# A nanobody against a Paenarthrobacter response regulator

The target is a response regulator transcription factor from Paenarthrobacter, possibly just one domain of it.

Target sequence: MSSPAVGGSAAIGHRAVVIEDDADIALLITIIMESMGYVVRTAQTGPAGIRAVQAVKPAVITTDLGLPGMTGLDVIAAIREYSDAPILVVSANHDPAAVELALRAGASGFLPKPFRPQALRSHVAGLDRGVMTSAQGEA

Starting nanobody, numbered sequentially like the target: EVKLVESGGGLVQPGGSLRLSCAASGSDTRLVLMGWYRQTPGKQRDLVADIYPEGMIDYGDSVKGRFTISRDNTKNTVYLQMNSLKPEDTAVYYCYGLNRQAQEYWGQGTQVTVSS

Co-folded model of the target and the binder:
Amino acid sequence: MSSPAVGGSAAIGHRAVVIEDDADIALLITIIMESMGYVVRTAQTGPAGIRAVQAVKPAVITTDLGLPGMTGLDVIAAIREYSDAPILVVSANHDPAAVELALRAGASGFLPKPFRPQALRSHVAGLDRGVMTSAQGEA
Amino acid sequence: EVKLVESGGGLVQPGGSLRLSCAASGSDTRLVLMGWYRQTPGKQRDLVADIYPEGMIDYGDSVKGRFTISRDNTKNTVYLQMNSLKPEDTAVYYCYGLNRQAQEYWGQGTQVTVSS
């Protein structure tokens, strides 16, 4: 049974949630993911991010680790209580121990800051198998 | 379409200073991110500095404390003040920009040479 809801040959309009307290970084992630065909909801705190994931039921989630009031590890754990969606951690904290803790908490990948747009595209495409832009990222 | 034009490169002695400028022109010059990368022969382009519209700045580790990036949004221009220059700062410096459609733009590059 095929779904008629979204156009023809490729999946487009996937929903994403971006959890990031810095407005400049949130905008950067948003424009890159929108260029890949996502409809993006942003959240600037951990609790707002968790609520956005519940409401949006996204195909891909990104989260910072250094969120105000609630750690990104706590956010990952909370999301994993009810969602299997891929979670990409985007964080300036690239200590191997922090990466390991994020993965054990349920993250699906890790992208250190600062990052080039192509790196984000590649990570997101690898996590969401329906994204068509991964072929354009090969240089 | 955006065009980036660098200026201010040249030859300078160790310990000296240079100021690079990059002006954005074209049909849509509202860039989300502007910055500088540098490249030596046989190597990849390395981040020197990025600046965002709300003032967030990233520096490459080797230039922190010596280089300062600034942005004049009214002129769509980014500047790189390079102080305490070292021979290892010798490179082609490229202006970089990213628009709201995530399209990347690069300048043609300007040579900086630090030599006695």

Every structure and effect described here is a model's prediction, plausible but never measured.

## Contacts with the target's loops and helices

What does D58->N/L98->W do to the starting design? The binder's D58, in CDR2, rests on target P114, while L98, in CDR3, lies against target I31 and P117.

The predicted effect is strongly negative, with no reliable pose. Tryptophan may be too bulky here, or the lost charge may matter; this step cannot separate them. The starting design remains the incumbent, the best so far.

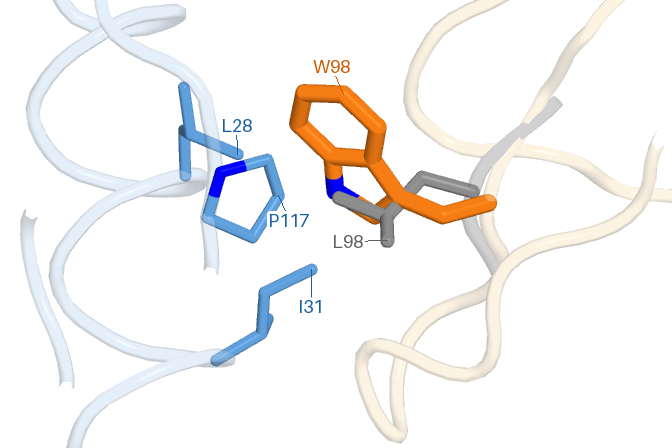
L98->W on the earlier pose near target L28, I31 and P117, with the old side chain gray, the new one orange and target residues blue. Here and below, any dashes link polar atoms that lie close in one sampled model; the description keeps to bonds found in a majority of the models.

How does E54->Q/N99->Q fare? E54, in CDR2, touches target D24 and forms a backbone hydrogen bond with it. N99, in CDR3, grazes target I31.

By the model, this variant is much less likely to bind, and its placement is uncertain. The contacts do not explain why, since glutamine keeps the same backbone groups.

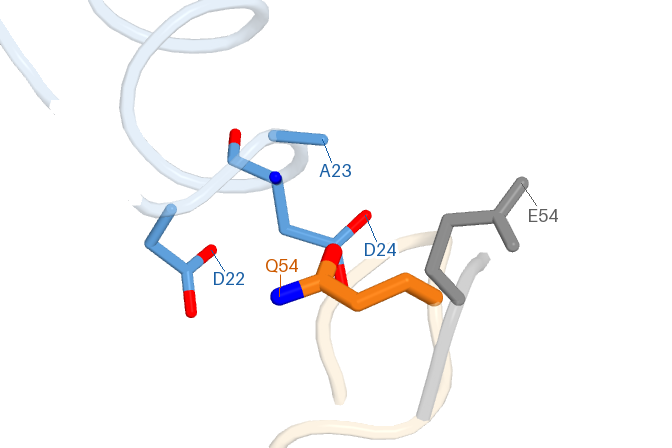
E54->Q on the earlier pose beside target D22, A23 and D24.

## CDR2 and the surface around target D24

What happens with Y52->I alone? This CDR2 tyrosine lies across target D24, I25 and L28.

The predicted effect is sharply negative, and the binder finds no settled position. A short, branched side chain probably cannot cover the surface that the flat ring spans.

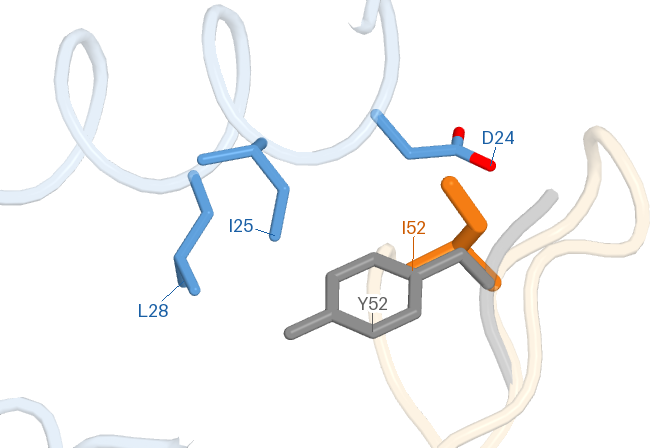
Y52->I on the earlier pose against target D24, I25 and L28.

And M56->R? This CDR2 methionine contacts target D24 and I25, with a backbone hydrogen bond to D24.

The variant is more likely to bind, by the model, and becomes the incumbent. R56 keeps those contacts and adds a salt bridge to target D22, while the binder's G55 gains a backbone hydrogen bond to D24. Arginine probably suits the site because its long stem packs like methionine and its positive tip reaches an acidic residue.

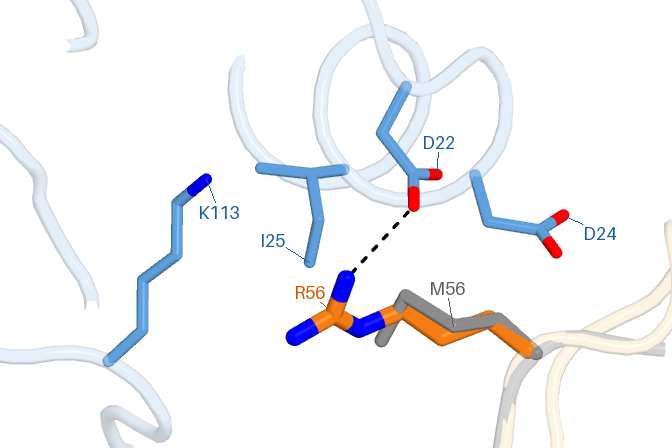
M56->R among target D22, D24, I25 and K113.

What follows from Y52->L/R56->I? Y52 covers target D24, I25 and L28, and R56 bridges to target D22 while contacting D24 and I25.

Binding becomes far less likely in the model, which offers no dependable pose. The ring and the positive charge go together, and either loss could be responsible.

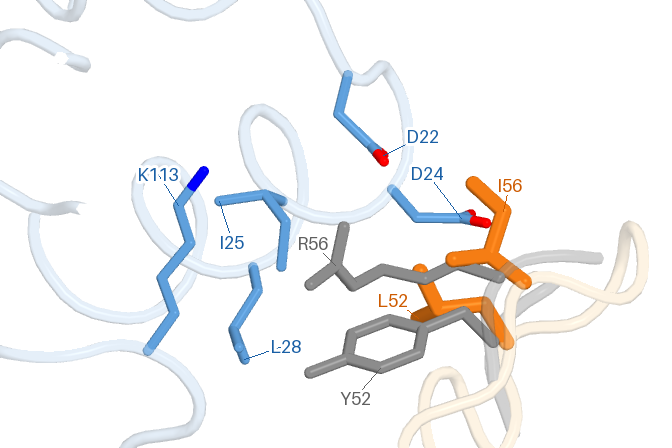
Y52->L/R56->I on the earlier pose near target D22, D24, I25, L28 and K113.

How does T29->V/L33->I/E54->S compare? T29 and L33, in CDR1, make no lasting target contact. E54 touches target D24 and bonds to it through the backbone.

The predicted effect is about neutral, so the incumbent stays. V29 remains out of contact, I33 reaches target L28, and S54 keeps the backbone bond while adding another hydrogen bond to D24. However, G55 loses its bond to D24, so gains and losses may cancel.

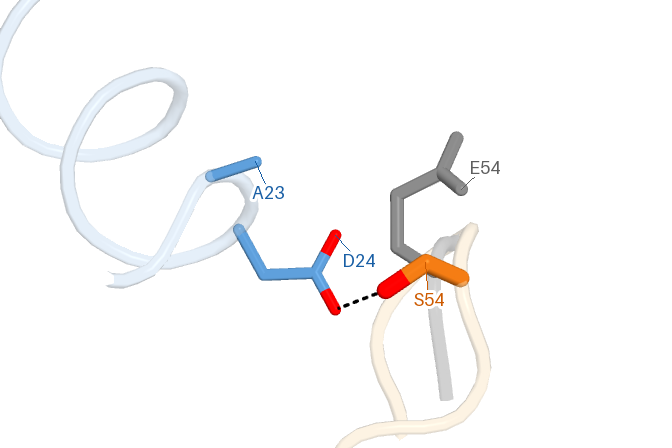
E54->S beside target A23 and D24.

## The CDR loops along the target's helices

What comes of V32->M/G55->P/Y96->H? V32, in CDR1, sits against target L27 and I31. G55 has its backbone bond to target D24, and Y96, in CDR3, brushes target P117.

The model predicts a large negative effect and cannot place the binder with confidence. Proline lacks a backbone NH and restricts the chain, so it may distort CDR2, though the other mutations could also contribute.

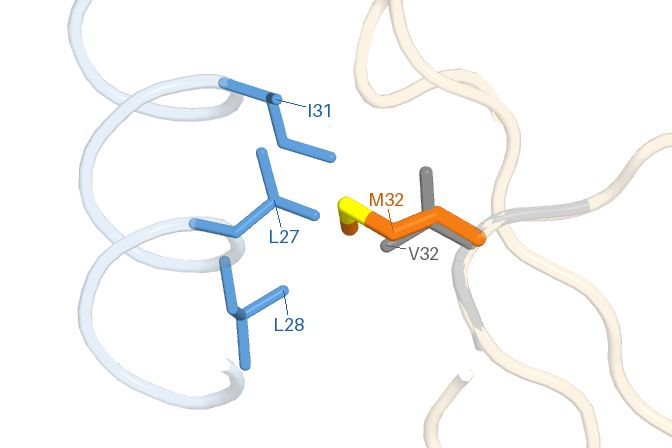
V32->M on the earlier pose near target L27, L28 and I31.

What about P53->A/G55->N/R56->L, all in CDR2? P53 lightly touches target D24 and L27, G55 bonds to D24, and R56 pairs with target D22.

This variant is much less likely to bind, by the model, and no convincing pose emerges. Leucine cannot form the salt bridge, and replacing both proline and glycine may reshape the turn facing D24.

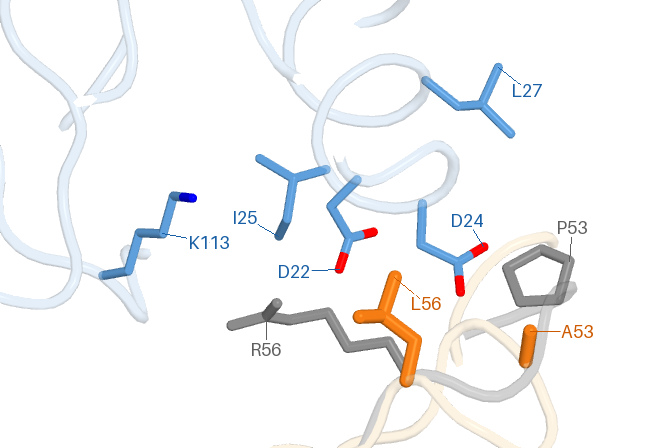
P53->A/R56->L on the earlier pose near target D22, D24, I25, L27 and K113.

Where does V32->H/Y96->H/N99->D lead? V32 contacts target L27 and I31, while Y96 and N99 only skim target P117 and I31, respectively.

The predicted effect is negative, and the incumbent stands. The binder adopts a different pose: H32 packs and hydrogen-bonds with target R51, H96 meets target T45, and D99 grazes R51. More polar residues may suit the original hydrophobic patch poorly, and the new contacts apparently do not compensate.

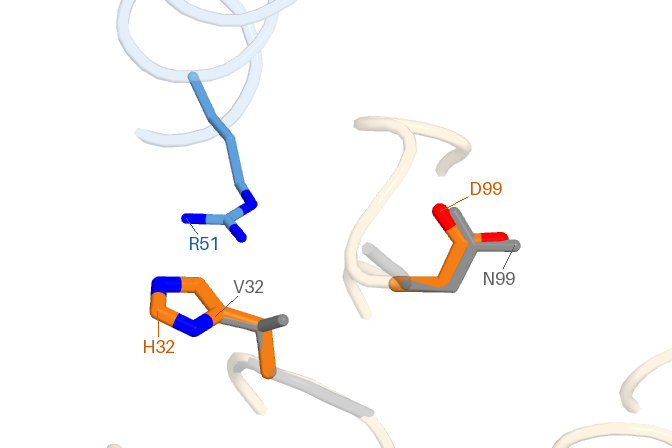
V32->H/N99->D near target R51, with the old binder laid onto the new pose.

## The hydrophobic face around target L28 and I31

What is the effect of Y52->L/R100->K/E104->L? Y52 spans target D24, I25 and L28. In CDR3, R100 brushes target L27 and I31, and E104 brushes target P117.

The predicted effect is heavily negative, leaving the pose unresolved. The CDR3 mutations may contribute, but losing the ring at 52 is the likelier cause, given the result of Y52->I alone.

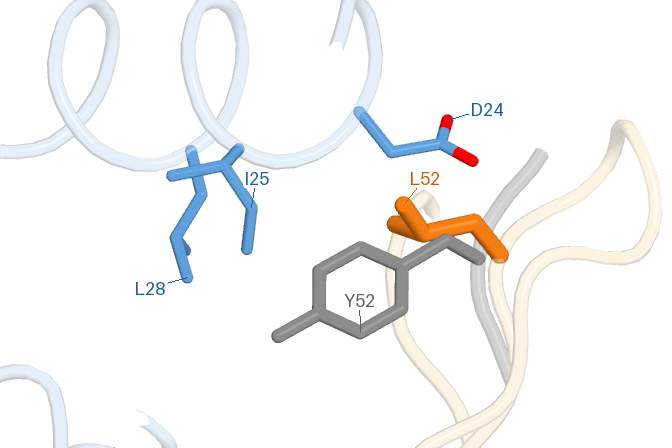
Y52->L on the earlier pose against target D24, I25 and L28.

How does the model respond to Y52->S/L98->I? Y52 lies over target D24, I25 and L28, and L98 touches target I31 and P117.

It finds the variant far less likely to bind and gives no trustworthy pose. Serine probably leaves the ring's patch uncovered, which makes isoleucine at 98 impossible to judge separately.

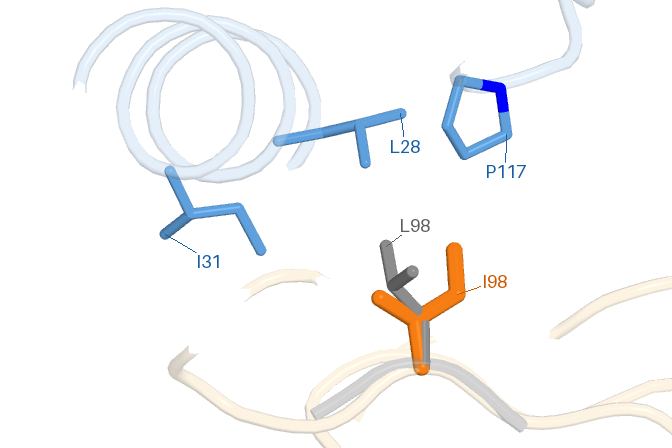
L98->I on the earlier pose near target L28, I31 and P117.

What does L33->I/Y52->F/Q101->S bring? L33 has no stable target contact, Y52 covers target D24, I25 and L28, and Q101, in CDR3, just reaches target S35.

The predicted effect is positive, and all three mutations enter the incumbent. F52 keeps the tyrosine's contacts, I33 packs against target L28, and S101 still grazes S35. The binder's E104 also settles against target P117. The ring appears to matter more than its hydroxyl. No single mutation can take the credit, and I33 made the same contact earlier in a step with no net gain.

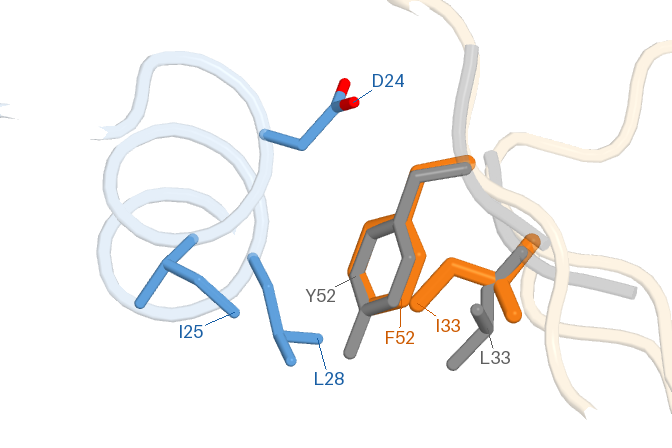
L33->I/Y52->F against target D24, I25 and L28.

What happens with L98->F/R100->Y? L98 rests on target I31 and P117, while R100 makes only glancing contact with I31.

By the model, this design is more likely to bind, and it takes over as incumbent. F98 reaches target L28 and I32 as well as I31 and P117, and Y100 packs against I31. The binder's A102 loses its packing with I32, as does E104 with P117. Broader coverage of the hydrophobic face probably outweighs those losses, though neither ring is tested alone.

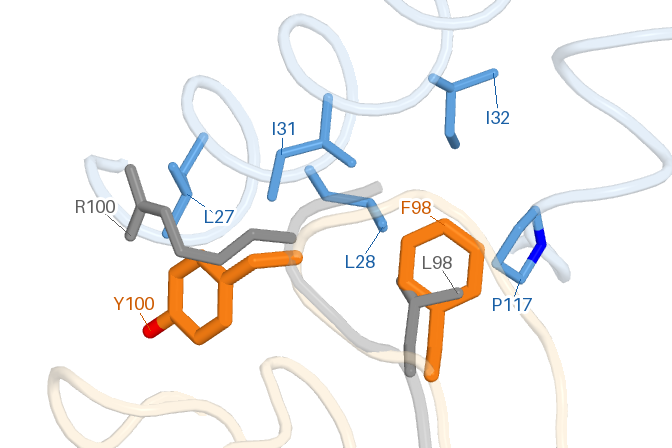
L98->F/R100->Y among target L27, L28, I31, I32 and P117.

## CDR1 and the edge of CDR2

How does L31->F/P53->E fare? The binder's L31, in CDR1, makes no consistent target contact, and P53 lightly touches target D24.

A strongly negative effect is predicted, with no secure pose. Glutamate may repel D24, or either mutation may disturb its loop.

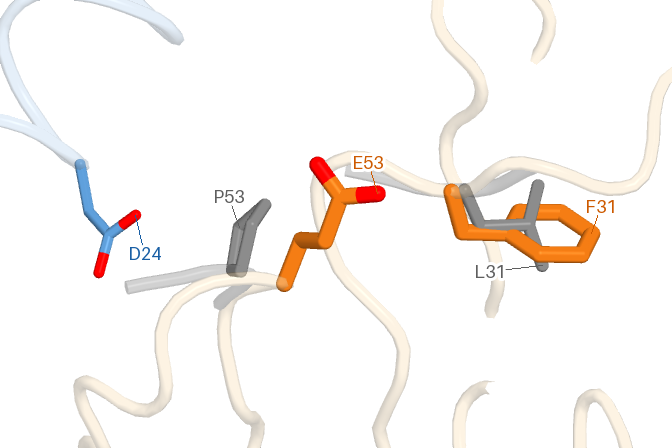
L31->F/P53->E on the earlier pose near target D24.

What does T29->V/L31->F/V32->L do? The binder's T29 and L31 have no regular target partners, while V32 sits against target I31.

Binding is much less likely, by the model, and the pose is uncertain. V29 appeared earlier in a neutral step, which casts suspicion on the larger residues at 31 and 32. Either might crowd CDR1.

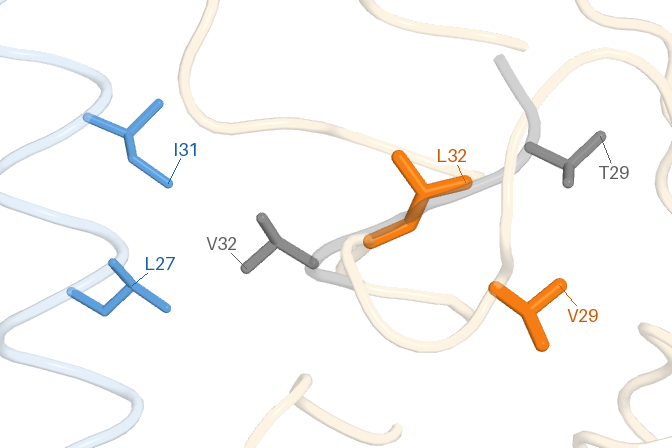
T29->V/V32->L on the earlier pose near target L27 and I31.

## What the target wants

The best design carries L33->I/Y52->F/M56->R/L98->F/Q101->S/R100->Y. By the model, it is far more likely to bind than the start, and its interface is confidently predicted.

Final sequence: EVKLVESGGGLVQPGGSLRLSCAASGSDTRLVIMGWYRQTPGKQRDLVADIFPEGRIDYGDSVKGRFTISRDNTKNTVYLQMNSLKPEDTAVYYCYGFNYSAQEYWGQGTQVTVSS

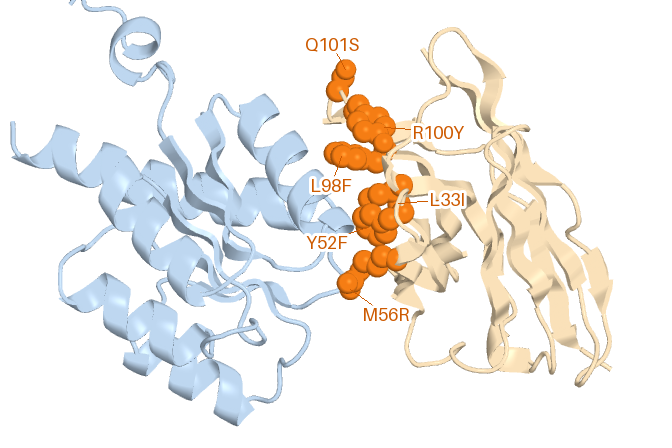
The final complex, with the target pale blue, the binder pale orange and side chains that differ from the start as orange spheres.

At the target's acidic patch, the predictions favor arginine at binder position 56, paired with D22 despite the like charge of target K113 nearby. Binder residues 54 to 56 make backbone hydrogen bonds to target D24, and an aromatic ring at 52 covers target D24, I25 and L28.

On the hydrophobic face, they favor F98 across target L28, I31, I32 and P117, together with Y100 and V32 on I31 and I33 on L28. Along the neighboring target loop, the binder's L47 and D58 rest on P114, while Y37 and W106 pack against target R116 and E104 forms a salt bridge with it.

The clearest thing to avoid is a nonaromatic residue at 52. The predictions also disfavor replacing P53 or G55, enlarging L31 or V32, and putting branched aliphatic residues at 56, although those warnings rest on steps with several mutations at once.